# Fitting a minibinder to a CRISPR-associated protein, side chain by side chain

An aspartate stands out on one face of a TIGR02584 family CRISPR-associated protein from Alteromonadales: a negative charge on a helical surface rich in tyrosines and nonpolar side chains. That protein is our target, and we are comparing variants of a 79-residue minibinder against it. All structures and outcomes here are computed rather than measured, so real binding may differ.

Target sequence: MKHILLSAIGSHPQLITETLYDLYAAGKPHPDEIYVITTLDSVKKLKQGLLADGQLAKFEAHYSRQAAIINDNHIWVIEDSVGRPAFDAKNAQEQIAMADFITCKVYALTSRDDVAVHASVSGGRKTMAFYLGYAMSLLGRKQDELSHVFVN

Starting binder: GPEDMSDEEIIEYLKEMFKKAPPMIKLLIWVGLESMGVKVEGELTPEERKFVDMLKENIEENPKLIIRIFVDFLNLIFN

Here is the predicted structure of the unmutated complex.
Amino acid sequence: MKHILLSAIGSHPQLITETLYDLYAAGKPHPDEIYVITTLDSVKKLKQGLLADGQLAKFEAHYSRQAAIINDNHIWVIEDSVGRPAFDAKNAQEQIAMADFITCKVYALTSRDDVAVHASVSGGRKTMAFYLGYAMSLLGRKQDELSHVFVN
Amino acid sequence: GPEDMSDEEIIEYLKEMFKKAPPMIKLLIWVGLESMGVKVEGELTPEERKFVDMLKENIEENPKLIIRIFVDFLNLIFN
């Protein structure tokens, strides 16, 4: 069984490592792959901190975890109705497209029999978190989970 | 609210949202309408059929609760 973390997140990479710590502390598997859903205005800062500055790698080294796979194919920038990246998804048309995008990506993962998806509501716009929660409630299976990280 | 809606009110709401929903949300509404005994006109591609079949299996355990969650989801999306 391959373990996947799916995170709806803004620009703050520490929320991903906090989610990973919560999994570690609960005795749950470290993910084999990490997918993120974010907006165009957040993606550069998120990638810089999580990957280029090494926050993920430092966490994995500190807790003796096998490196999770996360590359450009795992970083999903929300698209509007015509396939353009949504900058911040503030307008109603982008919100509707965001709900559709999140539903599509959740289905892409939960339709795979060989994976267990842990979806995390860890930040970003409140509606992004709600759309992820609804999509997981509708498309999630017995092996799939939904959790949240408190932002302080 | 959704918890106060009759079955007929839910069906009419789903039909209205179906007209304006994007592709994946349209498929969710399709399943919601069929689970309430409403036949939806049209054909599904093989991939759309797989999505619909998976969703029906997930709903089967708690159909009334899932329809209510779904109406709340649509209301959040469109309002």
């Amino acid at each position: 069984m391959k373990h996947i973390l799916l995170s709806a997140i803004g620009s703050h990479p520490q929320l991903i490592t906090e989610t990973l710590y919560d999994l570690y502390a609960a005795g749950k598997p470290h993910p084999d792959e990490i997918y993120v859903i974010t907006t165009l205005d957040s993606v550069k800062k998120l990638k810089q901190g999580l990957l280029a500055d090494g926050q993920l790698a430092k966490f994995e080294a500190h807790y003796s975890r096998q490196a999770a796979i996360i590359n450009d194919n795992h970083i999903w920038v929300i698209e509007d109705s015509v396939g353009r990246p949504a900058f911040d998804a503030k307008n109603a048309q982008e919100q509707i497209a965001m709900a559709d995008f999140i539903t599509c990506k959740v289905y892409a993962l939960t339709s795979r029999d060989d994976v267990a998806v842990h979806a995390s509501v860890s930040g970003g716009r409140k509606t992004m978190a709600f759309y992820l929660g609804y999509a997981m409630s509708l498309l999630g299976r017995k092996q799939d989970e939904l959790s949240h990280v408190f932002v302080n | 609210g959704p918890e106060d809606m009759s079955d007929e009110e839910i069906i009419e709401y789903l039909k209205e949202m179906f007209k304006k929903a994007p592709p994946m949300i349209k498929l969710l509404i399709w399943v919601g309408l069929e689970s309430m005994g409403v036949k939806v006109e049209g054909e599904l591609t093989p991939e759309e059929r797989k999505f619909v079949d998976m969703l029906k299996e997930n709903i089967e355990e708690n159909p009334k609760l899932i329809i209510r969650i779904f109406v709340d989801f649509l209301n959040l999306i469109f309002n």

The binder initially meets the target with three helices. The start of helix 2 sits against the aspartate, target Asp100. Helix 3 lies by target Tyr107, Leu138 and Leu139, and helix 4 covers target Tyr131 and Tyr134. Each variant is made from the best design so far, and its substitutions are kept only if it ranks higher.

## Helix 2 and its surroundings

Is the Ile25Asn/Phe51Gly variant predicted to bind less well than the starting design?

Result: Yes, far less well. In the starting binder, Ile25 rests against target Asp100 and hydrogen-bonds to it through the backbone, while Phe51 touches target Thr103, Tyr107 and Leu139. The variant cannot be placed reliably on the target. Losing two hydrophobic side chains is a plausible cause, but this pair cannot apportion the blame.

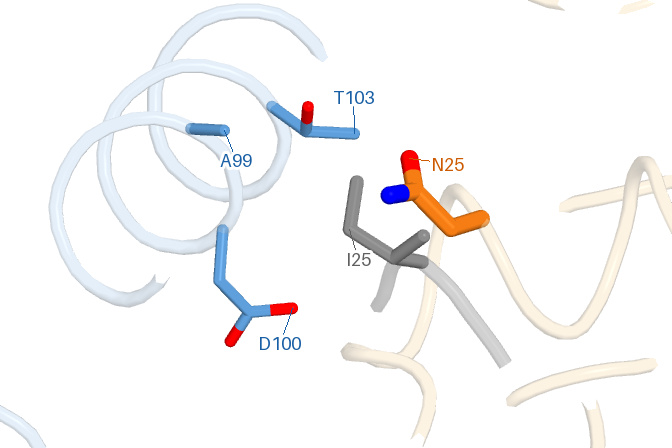
Ile25Asn laid onto the earlier pose, with the old side chain gray, the new one orange, and target Ala99, Asp100 and Thr103 blue. These views use one predicted model apiece and draw its polar contacts as dashes; only those that persist from model to model count as bonds in the text.

Is Met24Ser predicted to strengthen or weaken binding?

Result: Predicted to weaken it greatly. Binder Met24 stretches across target Asp100, Thr103, Cys104 and Tyr107, and its backbone also bonds to Asp100. With serine, no dependable binding position emerges, probably because so short a side chain cannot cover that surface. The starting design stays.

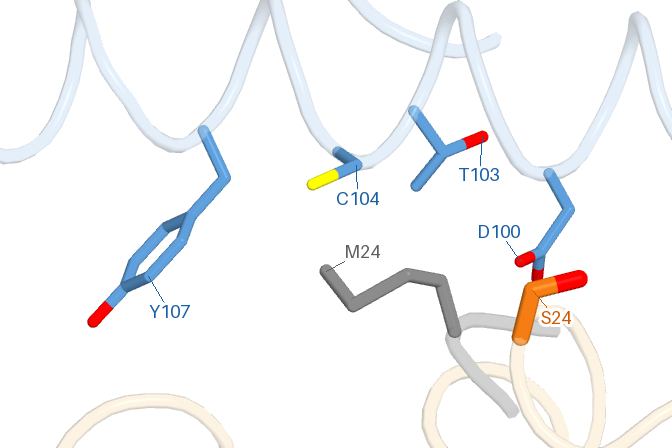
Met24Ser laid onto the earlier pose, beside target Asp100, Thr103, Cys104 and Tyr107.

If Leu65Glu were the only difference, would predicted binding remain the same?

Result: No, it would increase. Binder position 65, in helix 4, makes no lasting contact with the target as either leucine or glutamate, so the contacts do not explain the gain. Glu65 is carried forward.

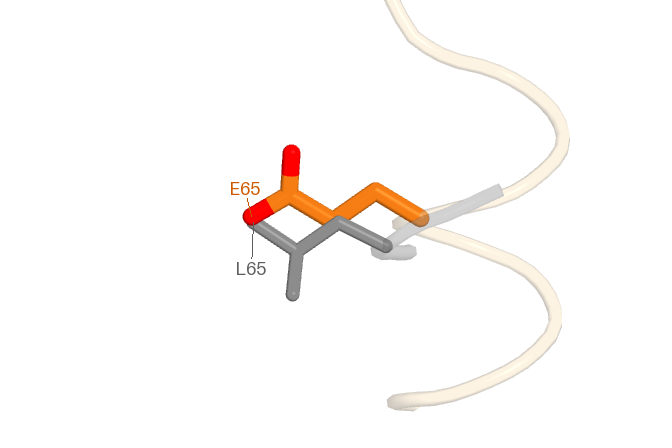
Leu65Glu, with no target residue near enough to draw.

Gain, loss or no change from Ile25Asn alone?

Result: A large predicted loss. Even with binder Phe51 present, replacing the isoleucine beside target Asp100 leaves the complex uncertain. Asparagine might seem a natural partner for aspartate, but the existing hydrogen bond comes from the binder's backbone. The side chain's job appears to be nonpolar packing, and Ile25 stays.

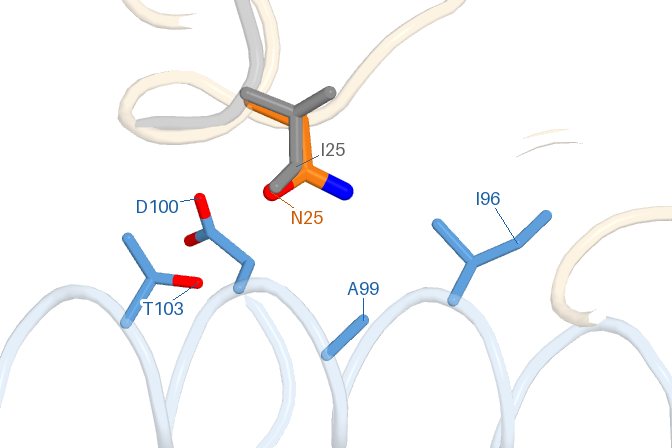
Ile25Asn beside target Ile96, Ala99, Asp100 and Thr103.

## Helix 4 and the tyrosine pair

Does Phe70Leu/Phe73His leave predicted binding better or worse than in the best design so far?

Result: Better. Binder Phe70 only grazes target Leu138, and leucine there has no consistent contact. Binder Phe73 lies against target Tyr131, Tyr134 and Leu138, of which histidine keeps the tyrosines. These reduced contacts offer no clear reason for a gain, and this variant alone cannot credit either substitution. Both are carried forward.

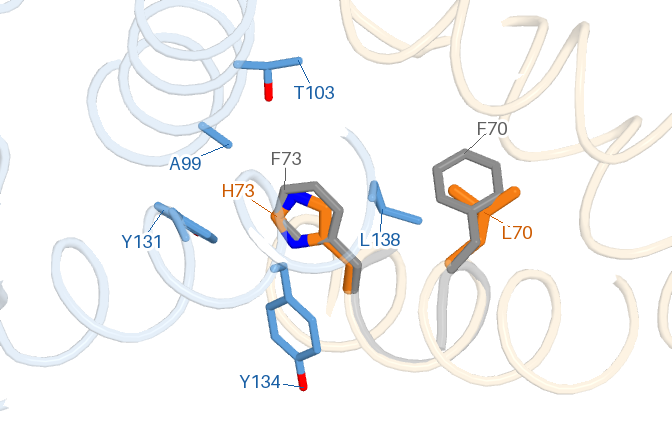
Phe70Leu/Phe73His with target Ala99, Thr103, Tyr131, Tyr134 and Leu138.

Is the His73Arg variant predicted to be the better binder?

Result: No, predicted far worse. Arginine still reaches target Tyr134 but gives up Tyr131. Elsewhere, binder Leu28 loses target Thr103, and binder Ile69 loses target Ser137 and Leu138. A long, charged side chain seems to fit this largely nonpolar spot less well than a compact ring, so His73 is kept.

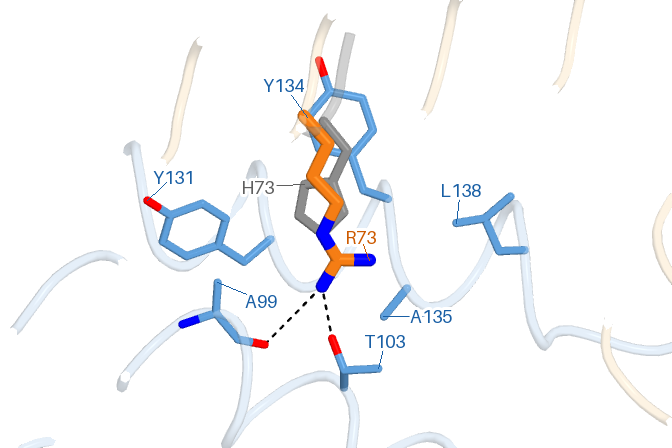
His73Arg among target residues including Tyr131, Tyr134 and Leu138.

Is Ile77Asn expected to bind less well than the best design so far?

Result: Yes, much less well. Near the end of helix 4, binder Ile77 nestles against target Ile96, Ala99 and Tyr131. Asparagine adds a hydrogen bond to Tyr131 but loses Ala99, while binder Leu28 and Ile69 part from target Thr103 and Ser137, respectively. The new bond apparently cannot repay the cost of putting an amide in a greasy patch. Ile77 stays.

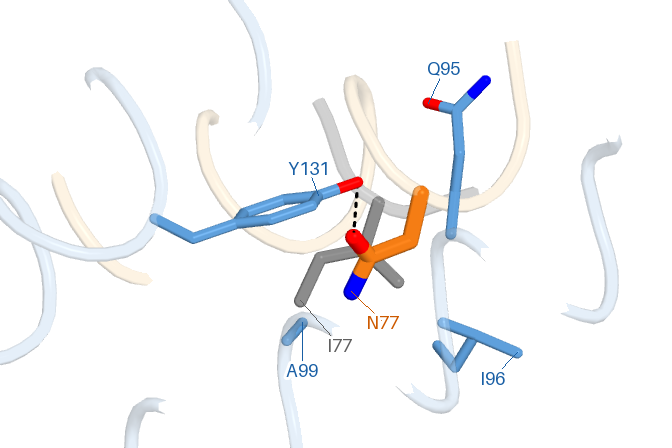
Ile77Asn with target Gln95, Ile96, Ala99 and Tyr131.

## The target's loop and the helices beside it

Is Glu61Lys predicted to strengthen or weaken binding?

Result: Neither; predicted binding stays about the same. Glu61, in a binder loop, just brushes target Lys142, and lysine makes no steady contact. Reversing the charge should hurt if an important salt bridge were at stake, so this pairing probably contributes little. The substitution is not kept.

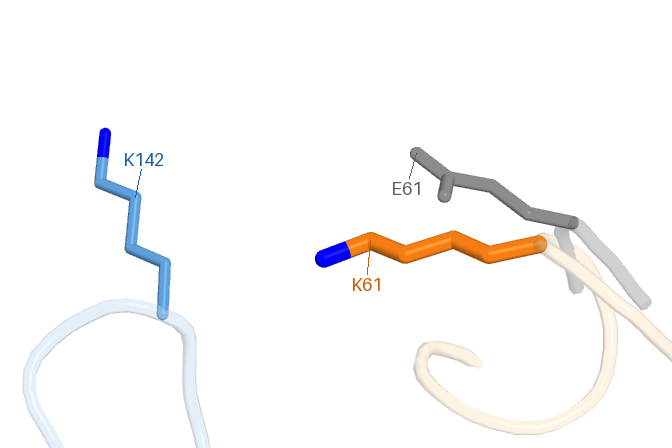
Glu61Lys near target Lys142.

If Met24Pro/Ile66Gly were the only change, would predicted binding remain the same?

Result: No, it would fall sharply. Binder Met24 spans the target helix from Asp100 to Tyr107, whereas binder Ile66 only skims target Ser137 and Leu138. The variant has no trustworthy docked arrangement and is dropped. Proline lacks the backbone NH that could bond to Asp100, and glycine may destabilize helix 4; either or both could be responsible.

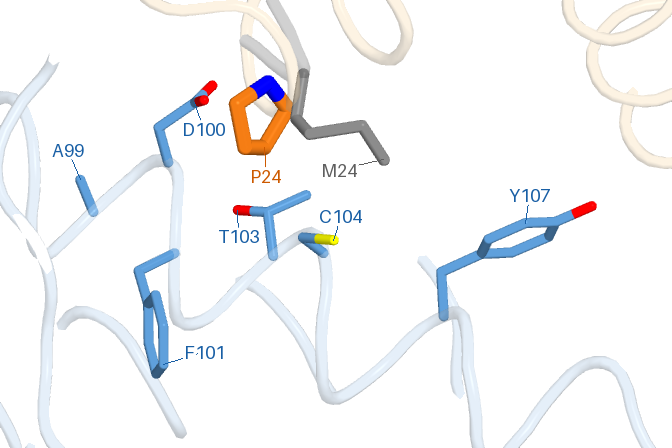
Met24Pro laid onto the earlier pose, near target residues including Asp100, Thr103, Cys104 and Tyr107.

Gain, loss or no change from Met54Val/Asn58Lys?

Result: No appreciable predicted change. In helix 3, binder Met54 touches target Tyr107, Thr110 and Ser111, and the shorter valine loses these contacts. Binder Asn58 hydrogen-bonds to the backbone of target Leu139; lysine instead bonds to the backbone of target Ser137 and Gly140 and leans on Leu138, which binder Leu55 no longer touches. Gains and losses may cancel, or both may be small. Neither substitution is kept.

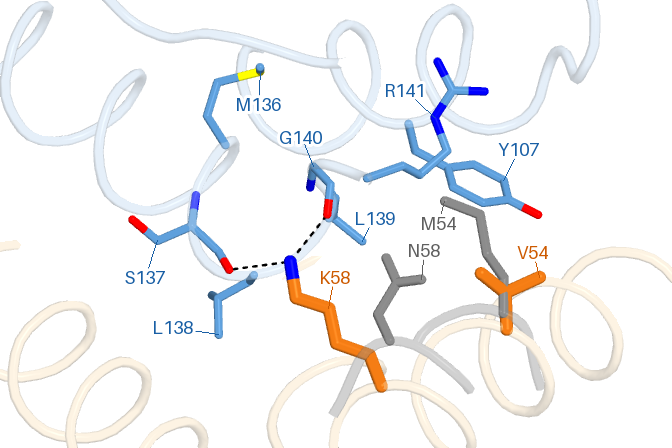
Met54Val/Asn58Lys with target Tyr107 and the stretch from Met136 to Arg141.

Does Asp72Glu leave modelled binding better or worse?

Result: Neither; it looks about equal. Binder Asp72, in helix 4, sits against target Tyr134, and so does glutamate. An extra methylene with the same charge seems to add nothing, and Asp72 remains.

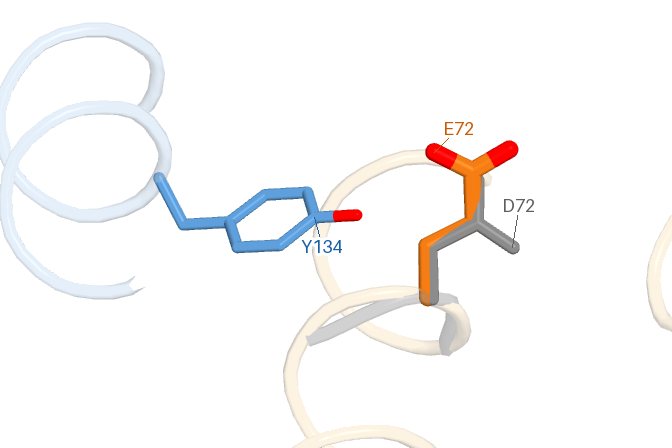
Asp72Glu beside target Tyr134.

Is the His73Phe variant predicted to be the better binder?

Result: Yes, predicted better. The returning phenylalanine keeps histidine's contacts with target Tyr131 and Tyr134 and adds Ala99 and Leu138. A larger, nonpolar ring probably fills this site better than histidine or arginine, and Phe73 is carried forward. This design differs from the earlier Leu65Glu variant only by Phe70Leu, which points to the leucine as the helpful half of Phe70Leu/Phe73His.

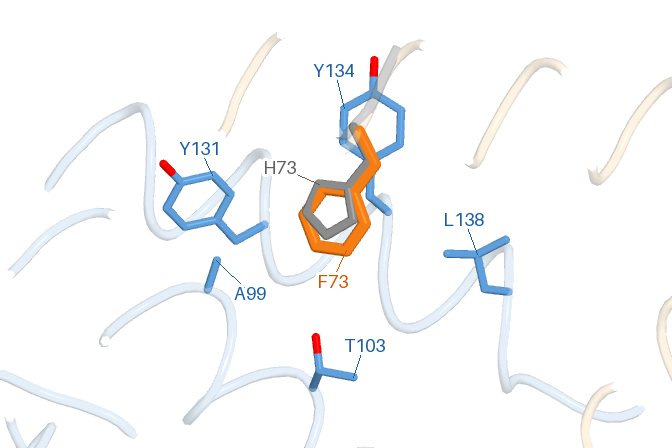
His73Phe with target Ala99, Thr103, Tyr131, Tyr134 and Leu138.

Is Asn58Lys on its own expected to bind less well than the best design so far?

Result: No, about as well. Asparagine here bonds to the backbone of target Leu138. Lysine again lies along that residue and bonds to the backbone of target Ser137 and Gly140. Meanwhile, binder Met54 loses target Thr110 and Arg141, and binder Leu55 loses target Leu138. It looks like an even trade, and Asn58 stays.

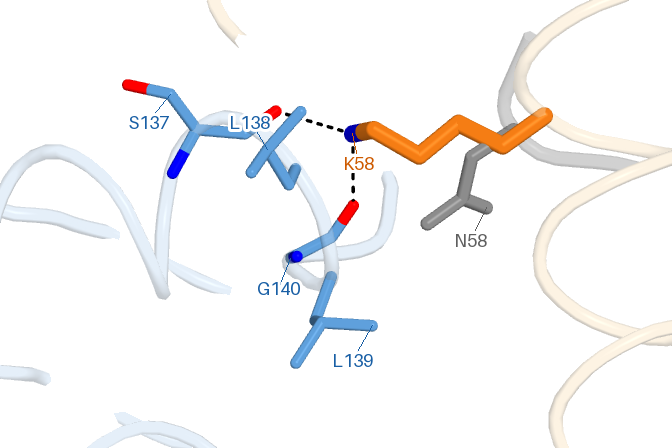
Asn58Lys beside target Ser137, Leu138, Leu139 and Gly140.

## Around Asp100 and Tyr134

With binder Glu65 and Leu70 now in place, is Met24Ser predicted to strengthen or weaken binding?

Result: Predicted to weaken it greatly, as before. This time there is a pose to inspect: methionine's contacts with target Asp100, Thr103, Cys104 and Tyr107 are gone, and serine hydrogen-bonds to target Gln95 instead. Binder Leu28 and Phe51 also lose target Leu138 and Leu139, respectively. The shift suggests that Met24, which stays, helps hold the whole binder in register.

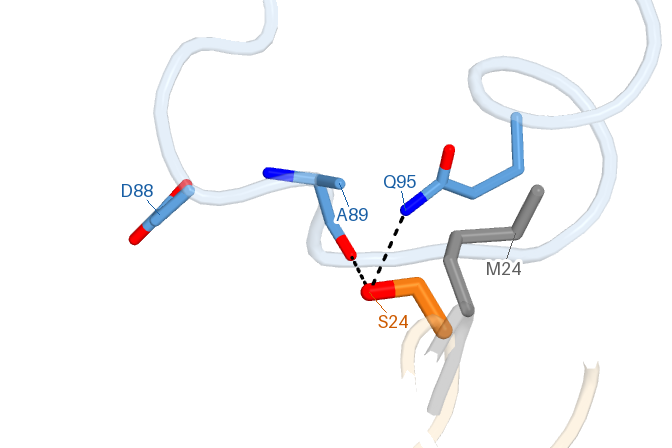
Met24Ser with the old binder laid onto the new pose, near target Asp88, Ala89 and Gln95.

If Asp72Lys were the only difference, would computed binding remain the same?

Result: Yes, about the same. Lysine rests against target Tyr134 just as aspartate does, so the contact appears indifferent to the sign of the charge. The substitution is not adopted.

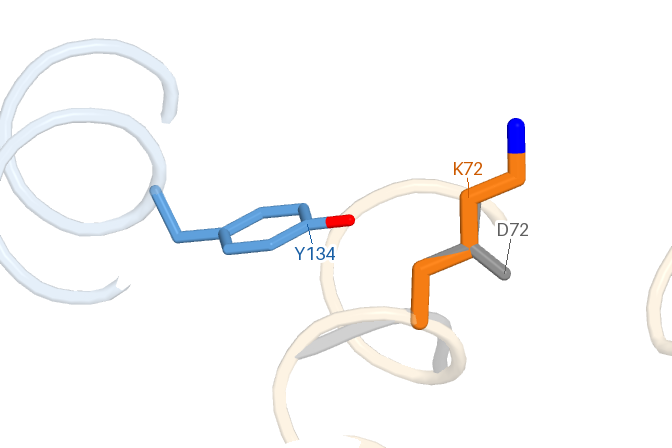
Asp72Lys beside target Tyr134.

Gain, loss or no change from Pro22Glu?

Result: A predicted loss. Binder Pro22, in the loop leading into helix 2, touches target Ile96 and Asp100. Glutamate keeps both contacts, and binder Ile25 even gains target Ala99, so lost contacts are not the explanation. Glutamate may be repelled by Asp100, or the loop may miss proline's rigidity. Pro22 stays.

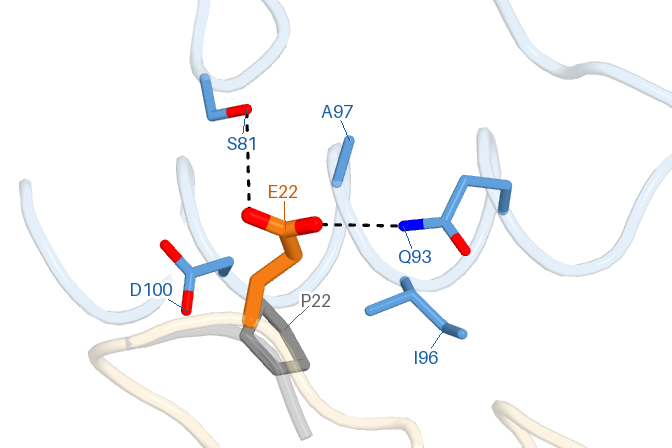
Pro22Glu near target residues including Gln93, Ile96, Ala97 and Asp100.

## Helix 3 and the rim of the interface

Does Met54Tyr leave predicted binding better or worse?

Result: Better. In the best design so far, binder Met54 touches target Tyr107, Thr110, Ser111, Leu139 and Arg141. Tyrosine preserves all of this and adds hydrogen bonds to the Thr110 side chain and to the backbone of Thr110 and Leu139. Its ring seems to supply the reach that valine lacks, while its hydroxyl engages polar groups that methionine leaves unused. Tyr54 is carried forward.

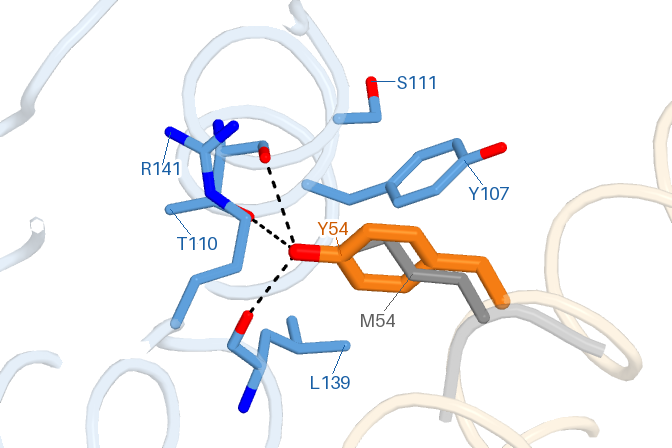
Met54Tyr with target Tyr107, Thr110, Ser111, Leu139 and Arg141.

Is the Ile59Leu variant predicted to be the better binder?

Result: No, predicted comparable. Binder Ile59, in helix 3, makes only glancing contact with target Leu138. Leucine has no stable contact, and binder Tyr54 slips away from target Arg141. Both contacts seem marginal, and Ile59 remains.

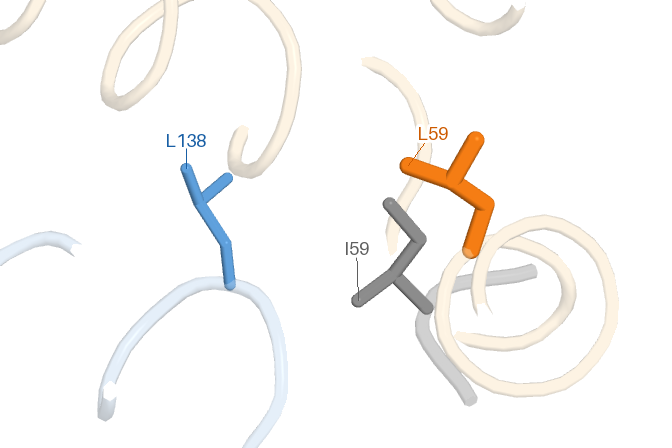
Ile59Leu near target Leu138.

Is Lys50Met/Asp72Ser expected to bind less well than the best design so far?

Result: No, about as well. Binder position 50, in helix 3, hardly reaches target Tyr107 as lysine or methionine, and serine at binder position 72 maintains the contact with target Tyr134. The unchanged contacts fit the unchanged prediction, and neither substitution is kept.

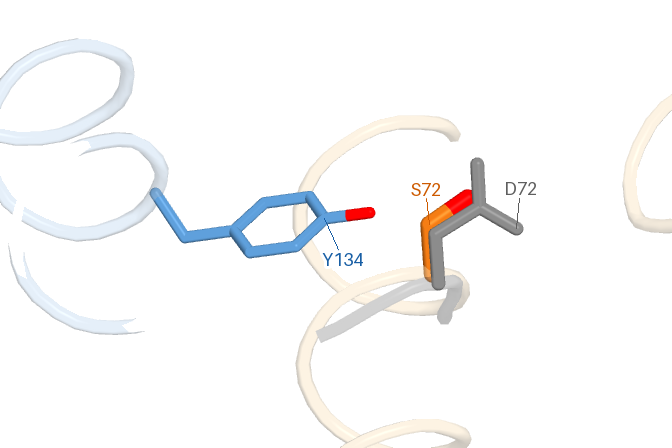
Asp72Ser beside target Tyr134.

## The whole interface

The best design overall is Met54Tyr/Leu65Glu/Phe70Leu. It is predicted to bind far better than the starting design, and its interface is modelled with confidence.

Final binder: GPEDMSDEEIIEYLKEMFKKAPPMIKLLIWVGLESMGVKVEGELTPEERKFVDYLKENIEENPKEIIRILVDFLNLIFN

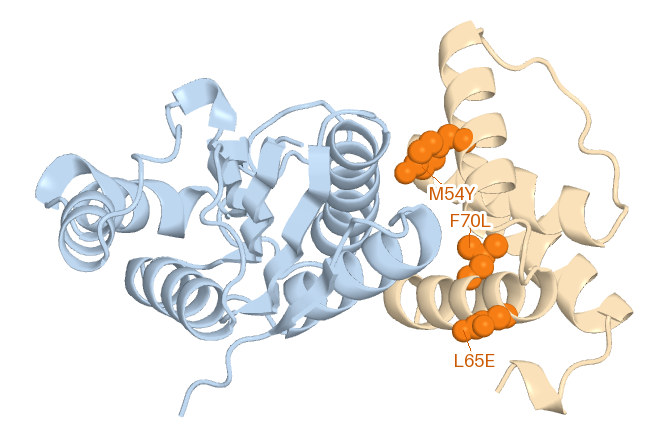
The final complex, with the target pale blue, the binder pale orange, and the side chains that differ from the start as orange spheres.

So what does this target want? Around target Asp100, the predictions favor hydrogen bonds from the binder's backbone, flanked by nonpolar side chains: Pro22, a long Met24 and Ile25. They disfavor serine at 24, asparagine at 25 and, less severely, glutamate at 22.

Over target Ala99, Tyr131 and Tyr134, they favor hydrophobic packing from binder Phe73 and Ile77. At 73, histidine is second best and arginine is one to avoid; at 77, an added hydrogen bond does not rescue asparagine. By target Thr110 and Leu139, they favor tyrosine at binder position 54, which adds hydrogen bonds without giving up packing.

The predictions also prefer binder Glu65 and Leu70, for reasons the contacts do not reveal, and tolerate the substitutions tried at binder positions 50, 58, 59, 61 and 72. Those tolerant sites offer room to vary a design, while the predictions favor keeping 24, 25, 73 and 77 hydrophobic.